Client: The target is a carboxypeptidase regulatory-like domain-containing protein from Corallococcus.

Target sequence: MTRPVRERVRTRLSVAIQVVGAVSGRVLTSRVGFLFPDPEQHWEPRLTSDGYHVFVGIPVGNHVVRITAPAHQPLDTAFTVPESPDDSNAVLTFALQPLPLPAIR

Starting nanobody, numbered sequentially along the chain: QVQLVESGGGLVQAGGSLRLSCAASGLNIRVQTLGWFRQAPGKEREFVAAINNNGKTLYADSVKGRFTISRDNSKNTQYLQMNSLKPEDTAVYYCAASAGNITPSERWYNYWGQGTQVTVSS

Predicted complex (target, then binder):
Amino acid sequence: MTRPVRERVRTRLSVAIQVVGAVSGRVLTSRVGFLFPDPEQHWEPRLTSDGYHVFVGIPVGNHVVRITAPAHQPLDTAFTVPESPDDSNAVLTFALQPLPLPAIR
Amino acid sequence: QVQLVESGGGLVQAGGSLRLSCAASGLNIRVQTLGWFRQAPGKEREFVAAINNNGKTLYADSVKGRFTISRDNSKNTQYLQMNSLKPEDTAVYYCAASAGNITPSERWYNYWGQGTQVTVSS
């Protein structure tokens, strides 16, 4: 029996990701990008009002990702979607370094 | 520019204690996962301890119950309290910071100190 796409909306949280500035500590929500290596991987998050990018439907296991945000250096990193999620393994924070200040004029 | 600077290493007799410090600049440790690794002569660098931004800790089995990782966000500094030291704890200790998750895998730590020598005599 083939599972309909709509039934996947009710699957458990894969991960919830908060992206912050590594120096400022501020939560980054504007134009945060998540780039996965396989272009057919179309996992798009829902951004919550408290600044979490919530993913559902990412398979259990290890994943690599490039995280981007304006005025910040890209971060190449990894995360694990656990079989048995808890606060320590499915609610994640990633910190991006700001772009260097412009050279003295 | 991120800089991690270890201090507190030295020579100590077996059974003794040391506290290592790692002061950070160029990043706010409040939002980082922080770790300690060590490398003995002729061996691969190995995980010692880590603490995430929520206070969760992870320890290598060889140091559990003897070592304690902690952080002081107001001083932008992490610490490794090492008690009941043994000659096999002799190594260069490196502090590290990860932009991401708590993990024993060194490949995911983005920033590293230069290391501090700990020598435990018998």

Consultant: Every structure and every effect on binding discussed here is a computed prediction, not a measurement.

Client: What does V31P do in the nanobody's CDR1?

Consultant: Predicted binding is much weaker. V31 rests against the target's V20 and A22, a small nonpolar patch, and with proline the model cannot place the nanobody reliably. Proline restricts the backbone and removes its NH, so it may distort the loop. The starting design remains the running best.

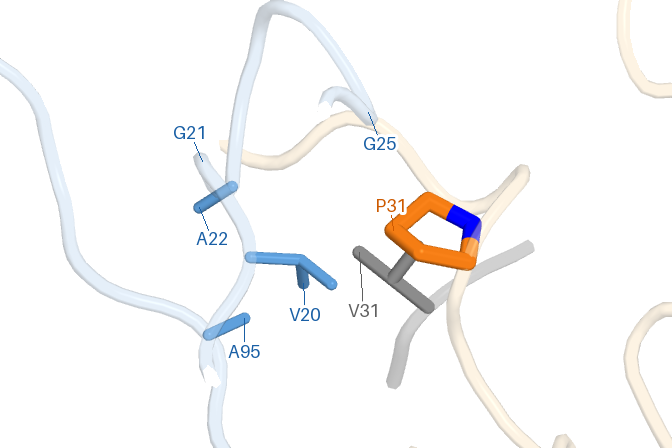
V31P near target V20, G21 and A22, with the old side chain gray, the new one orange and the target's residues blue. In every panel, a dashed line is a polar contact in that particular model; the text follows the consensus of the predictions, so the two can differ.

Client: And R30K/V31I, in the same loop?

Consultant: This pair is predicted to be very harmful. R30 only grazes the target's S24 and G25, while V31 sits on the nonpolar patch, and the mutant has no dependable binding position. Both substitutions are conservative. Isoleucine's extra carbon might crowd the patch, but its effect cannot be separated from the lysine's.

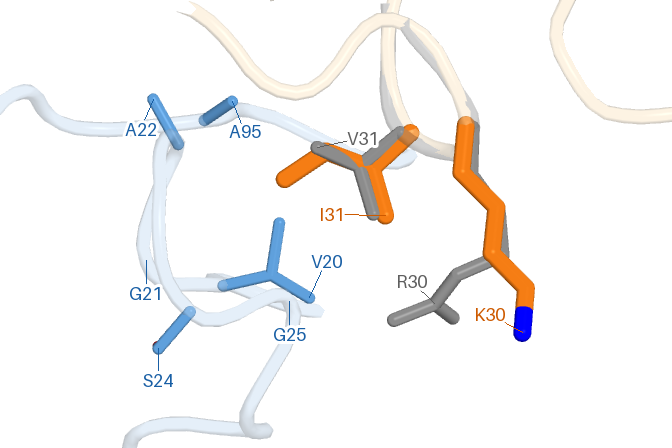
R30K/V31I laid onto the earlier design's pose, near target V20, A22, S24 and G25.

Client: What about Y111W in CDR3?

Consultant: Predicted binding is weaker. Y111 lies against Q97, in a target loop, whereas tryptophan leaves the arrangement of the complex uncertain. An aromatic face can sit well on a glutamine side chain, but the double ring may be too bulky here.

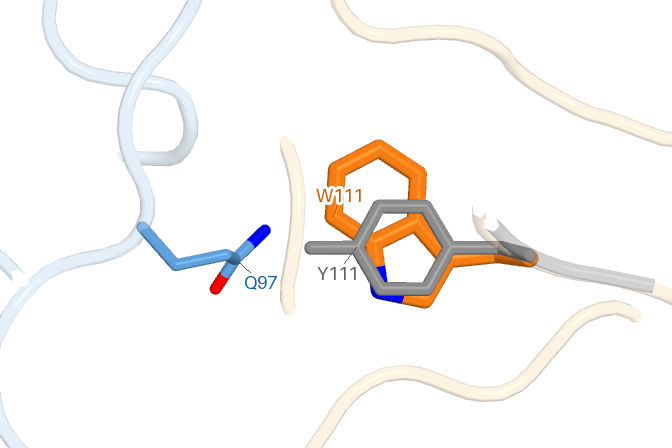
Y111W beside target Q97.

Client: How does N101Q fare, also in CDR3?

Consultant: Predicted binding is stronger. N101 packs against L92 on a target strand. Glutamine keeps that contact and adds a hydrogen bond to the backbone of the target's T80. It offers the same amide on a side chain one carbon longer, and that reach probably explains the gain. This mutant becomes the running best.

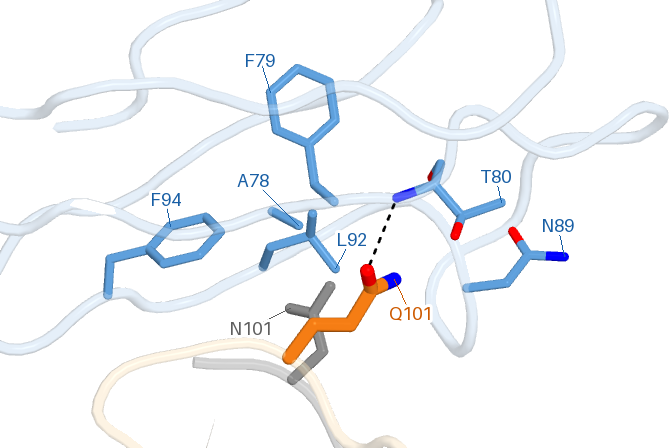
N101Q among target A78, F79, T80, L92 and F94.

Client: What happens when R30N/N53S is added to that?

Consultant: The pair is predicted to be harmful, so it is dropped. In CDR2, N53 hydrogen-bonds to the target's T93, which the shorter serine scarcely reaches. At position 30, asparagine loses arginine's light touch on S24 and G25 and finds no lasting partner. The missing hydrogen bond is a plausible cause, though either shortening could contribute.

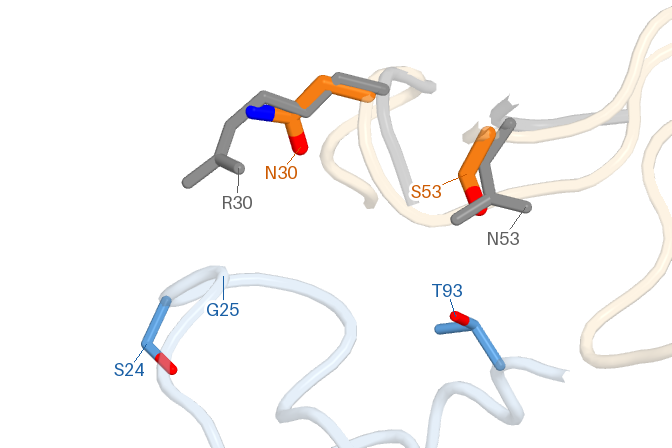
R30N/N53S with target S24, G25 and T93.

Client: And Q32R in CDR1?

Consultant: Predicted binding becomes much weaker. Q32 just brushes the target's A22 and A95, and with arginine no trustworthy complex emerges. Such faint contacts do not explain so large a loss. Perhaps a long, charged side chain has neither room nor a partner beside those alanines.

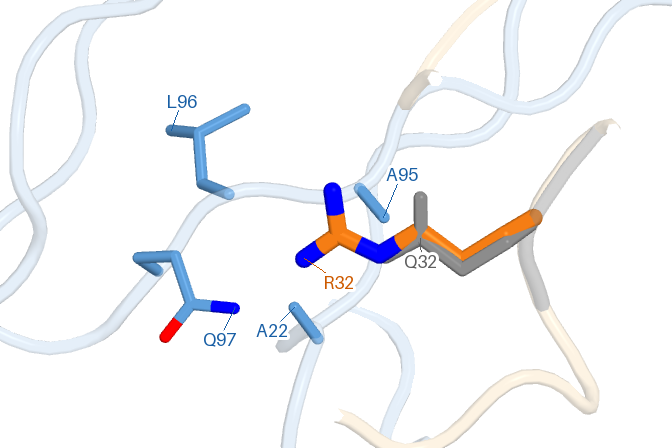
Q32R laid onto the earlier design's pose, near target A22, A95, L96 and Q97.

Client: What does Y111F do?

Consultant: It is predicted to be harmless, leaving binding about the same. In the running best, Y111 makes only marginal contact with the target's Q97. Phenylalanine settles against it, but the hydrogen bond from the nanobody's G26 backbone to Q97 disappears. The two changes may cancel, and the tyrosine hydroxyl seems dispensable. The running best keeps Y111.

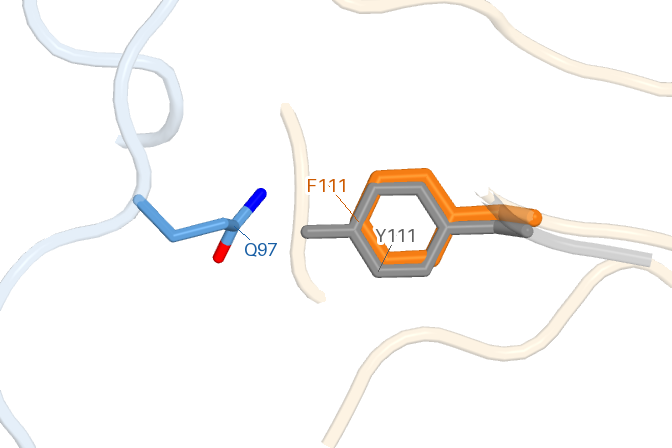
Y111F beside target Q97.

Client: How about N53Y/W108H?

Consultant: Together they make predicted binding far weaker. N53 has its hydrogen bond to the target's T93, and W108 in CDR3 covers target strand residues V64, T77 and A78. The mutant cannot be positioned with confidence. Histidine offers a smaller, more polar surface than tryptophan, while tyrosine puts a large ring in place of a compact amide. Either could be responsible.

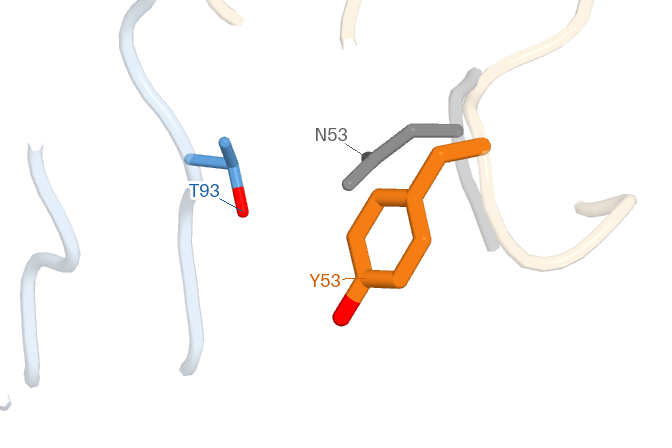
N53Y from this mutant laid onto the earlier design's pose, beside target T93.

Client: What comes of A99L/Y111F in CDR3?

Consultant: Predicted binding is much stronger. A99 touches the target's L75 and forms a backbone-to-backbone hydrogen bond with A95. Leucine preserves both and also packs against A95, while F111 lies against Q97. Since Y111F alone changes little, leucine probably supplies most of the gain by filling nonpolar space that alanine leaves open.

Other contacts shift too. The nanobody's R30 gains a hydrogen bond to the target's G25 backbone, and Q101 now bonds to the T93 backbone and packs on F94. The nanobody's K56 loses a hydrogen bond to the target's S88 backbone. The running best now carries A99L/N101Q/Y111F.

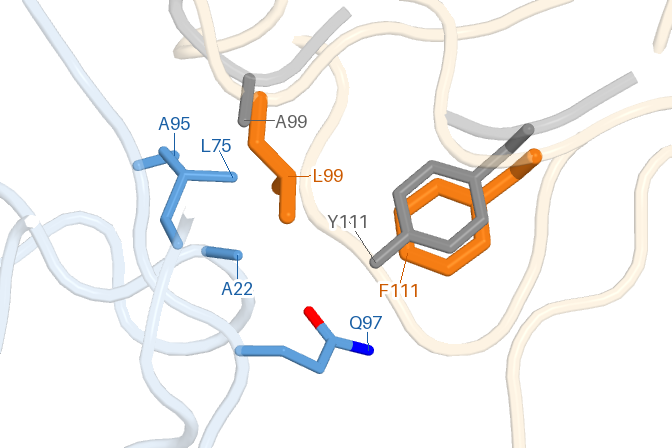
A99L/Y111F with target A22, L75, A95 and Q97.

Client: From there, what does N53Q/Q101Y do?

Consultant: It is predicted to be very harmful. N53 and Q101 both hydrogen-bond to the target's T93, with Q101 also lying against L92 and F94, and the mutant yields no credible binding arrangement. A longer amide at 53 may overshoot its partner, and a rigid ring at 101 may be unable to follow glutamine's path to the backbone. The pair does not reveal which matters more.

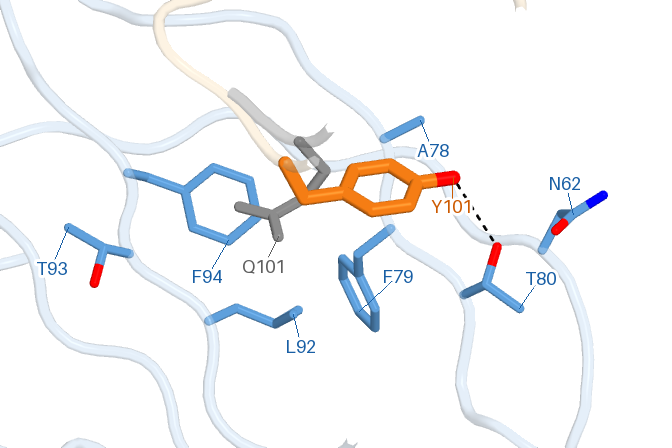
Q101Y from this mutant, near target A78, F79, T80, L92, T93 and F94.

Client: And G100D, between L99 and Q101?

Consultant: Much weaker binding is predicted. G100 skims the target's T77, T93 and F94, and aspartate leaves the model unsure where the nanobody sits. Glycine can approach a surface closely and adopt backbone angles that other residues resist. Aspartate may spoil either property, or bury a charge with no partner.

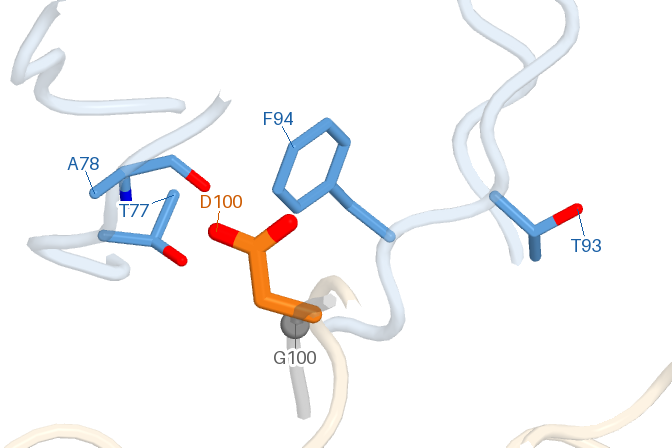
G100D laid onto the earlier design's pose, near target T77, A78, T93 and F94.

Client: What about N53W/F111Y?

Consultant: Predicted binding is far weaker. The running best has N53 bonded to the target's T93 and F111 against Q97, but the mutant has no reliable pose to compare. Tyrosine and phenylalanine are about equivalent at 111 in the earlier comparison, so suspicion falls on the bulky tryptophan. That comparison lacks L99, however, so this remains an inference.

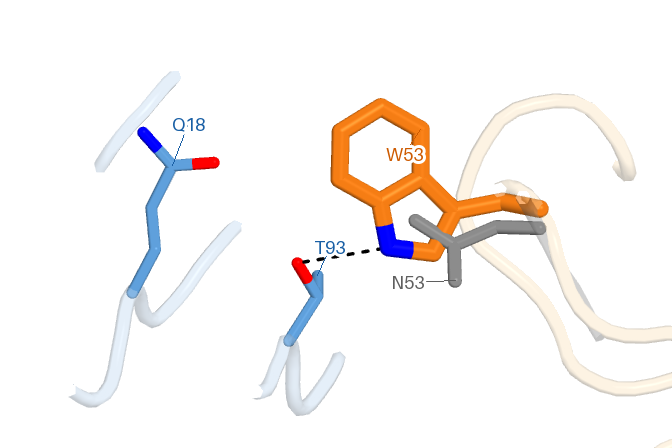
N53W from this mutant, near target Q18 and T93.

Client: How does L99I compare?

Consultant: This substitution is predicted to be very harmful. L99 nestles against the target's L75 and A95 while its backbone bonds to A95, and isoleucine gives no convincing complex. The two side chains are the same size and similarly nonpolar, so shape is the likely issue. Isoleucine branches right next to the backbone, where it could obstruct that close pairing.

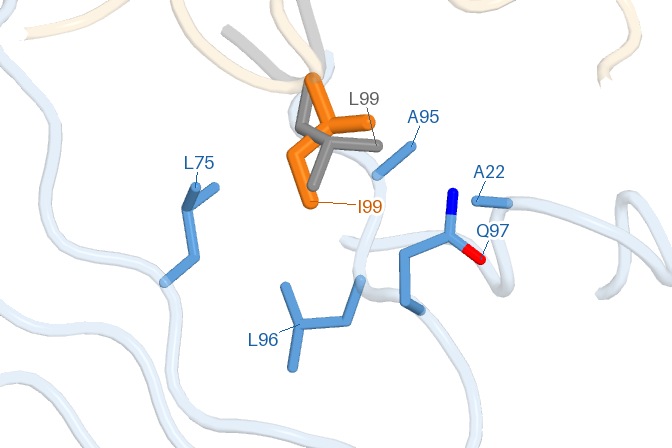
L99I among target A22, L75, A95, L96 and Q97.

Client: And L99Y?

Consultant: Predicted binding is much weaker here too. Tyrosine replaces the leucine on the target's L75 and A95, and the nanobody's placement becomes uncertain. It avoids branching next to the backbone, but its long ring and hydroxyl probably exceed the space. Taken with alanine and isoleucine, this suggests a snug site that leucine fills well.

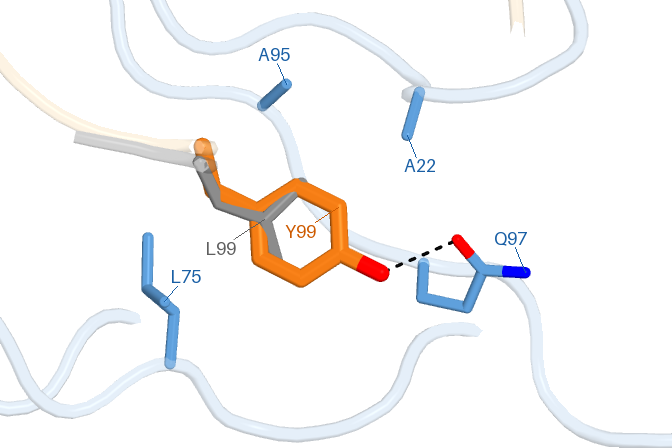
L99Y among target A22, L75, A95 and Q97.

Client: Back in CDR1, what does L27I/N28Y do?

Consultant: The pair makes predicted binding much weaker. N28 has a backbone-to-backbone hydrogen bond with the target's A22 and packs against V23. Tyrosine retains the bond but loses the packing. L27 lightly touches A22, V23 and Q97, and isoleucine also loses touch with V23. Drawing away from that residue may account for some of the loss, though neither substitution can be singled out.

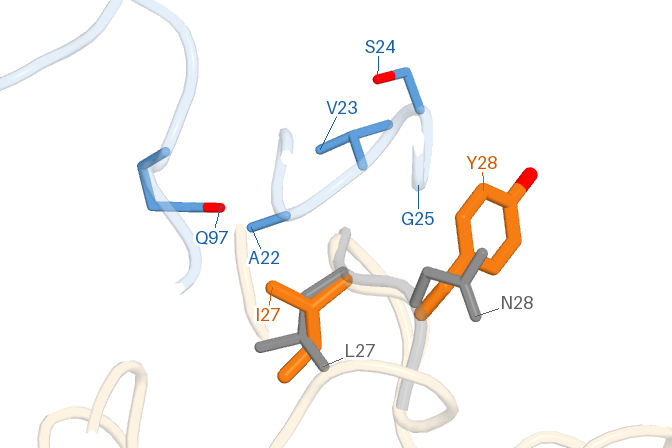
L27I/N28Y along target A22, V23, S24, G25 and Q97.

Client: What happens with L99A/Q101N?

Consultant: Restoring these starting residues is predicted to be very harmful. Alanine keeps the contact with the target's L75 and the backbone bond to A95, but gives up leucine's packing on A95. Asparagine still lies against L92 and F94, but bonds to the backbone of A78 instead of T93. The nanobody's W108 also loses contact with the target's V64. This agrees with the earlier gains from the longer side chains, and the running best stands.

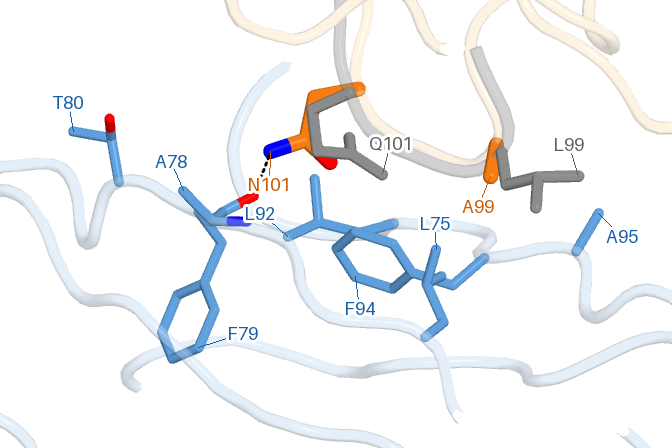
L99A/Q101N with target L75, A78, L92, F94 and A95.

Client: Which design is best overall?

Consultant: The one carrying A99L/N101Q/Y111F. Its predicted binding is much stronger than the starting design's, and its interface is modelled with confidence.

Final sequence: QVQLVESGGGLVQAGGSLRLSCAASGLNIRVQTLGWFRQAPGKEREFVAAINNNGKTLYADSVKGRFTISRDNSKNTQYLQMNSLKPEDTAVYYCAASLGQITPSERWYNFWGQGTQVTVSS

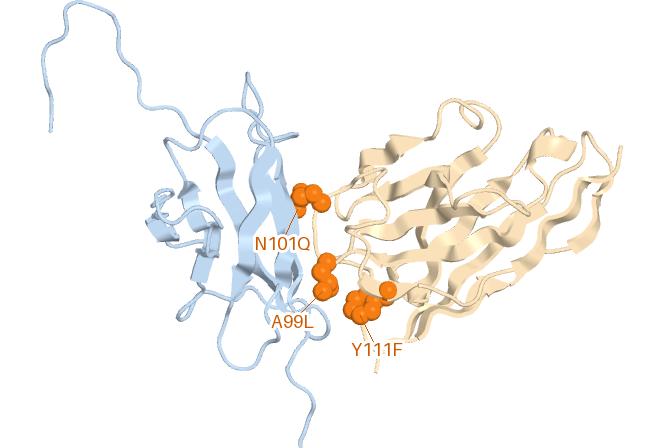
The whole final complex, with the target pale blue, the nanobody pale orange and the side chains that differ from the start as orange spheres.

Client: So what does this target want from a binder?

Consultant: The predictions favor a CDR3 that fits closely against the target's strands. That means leucine at 99 on L75 and A95, with its backbone bonded to A95, and glycine at 100. At 101 they favor glutamine, long enough to lie across L92 and F94 while bonding to the target's backbone. W108 covers V64, T77 and A78, and a single aromatic ring at 111 sits by Q97, with phenylalanine in the best design.

In CDR1, they favor keeping the nanobody's N28 against the target's A22 and V23, R30 reaching the G25 backbone, and the compact, nonpolar V31 on V20 and A22. In CDR2, N53 supplies a small amide for the target's T93. The evidence for 28, 30, 53 and 108 is less direct, because each changes only alongside another position.

The predictions argue against proline at 31, arginine at 32, aspartate at 100, tryptophan at 111, and isoleucine or tyrosine at 99. Large rings at 28, 53 and 101 are suspect as well. The modelled gains come from modestly longer side chains that preserve existing contacts and reach a little further.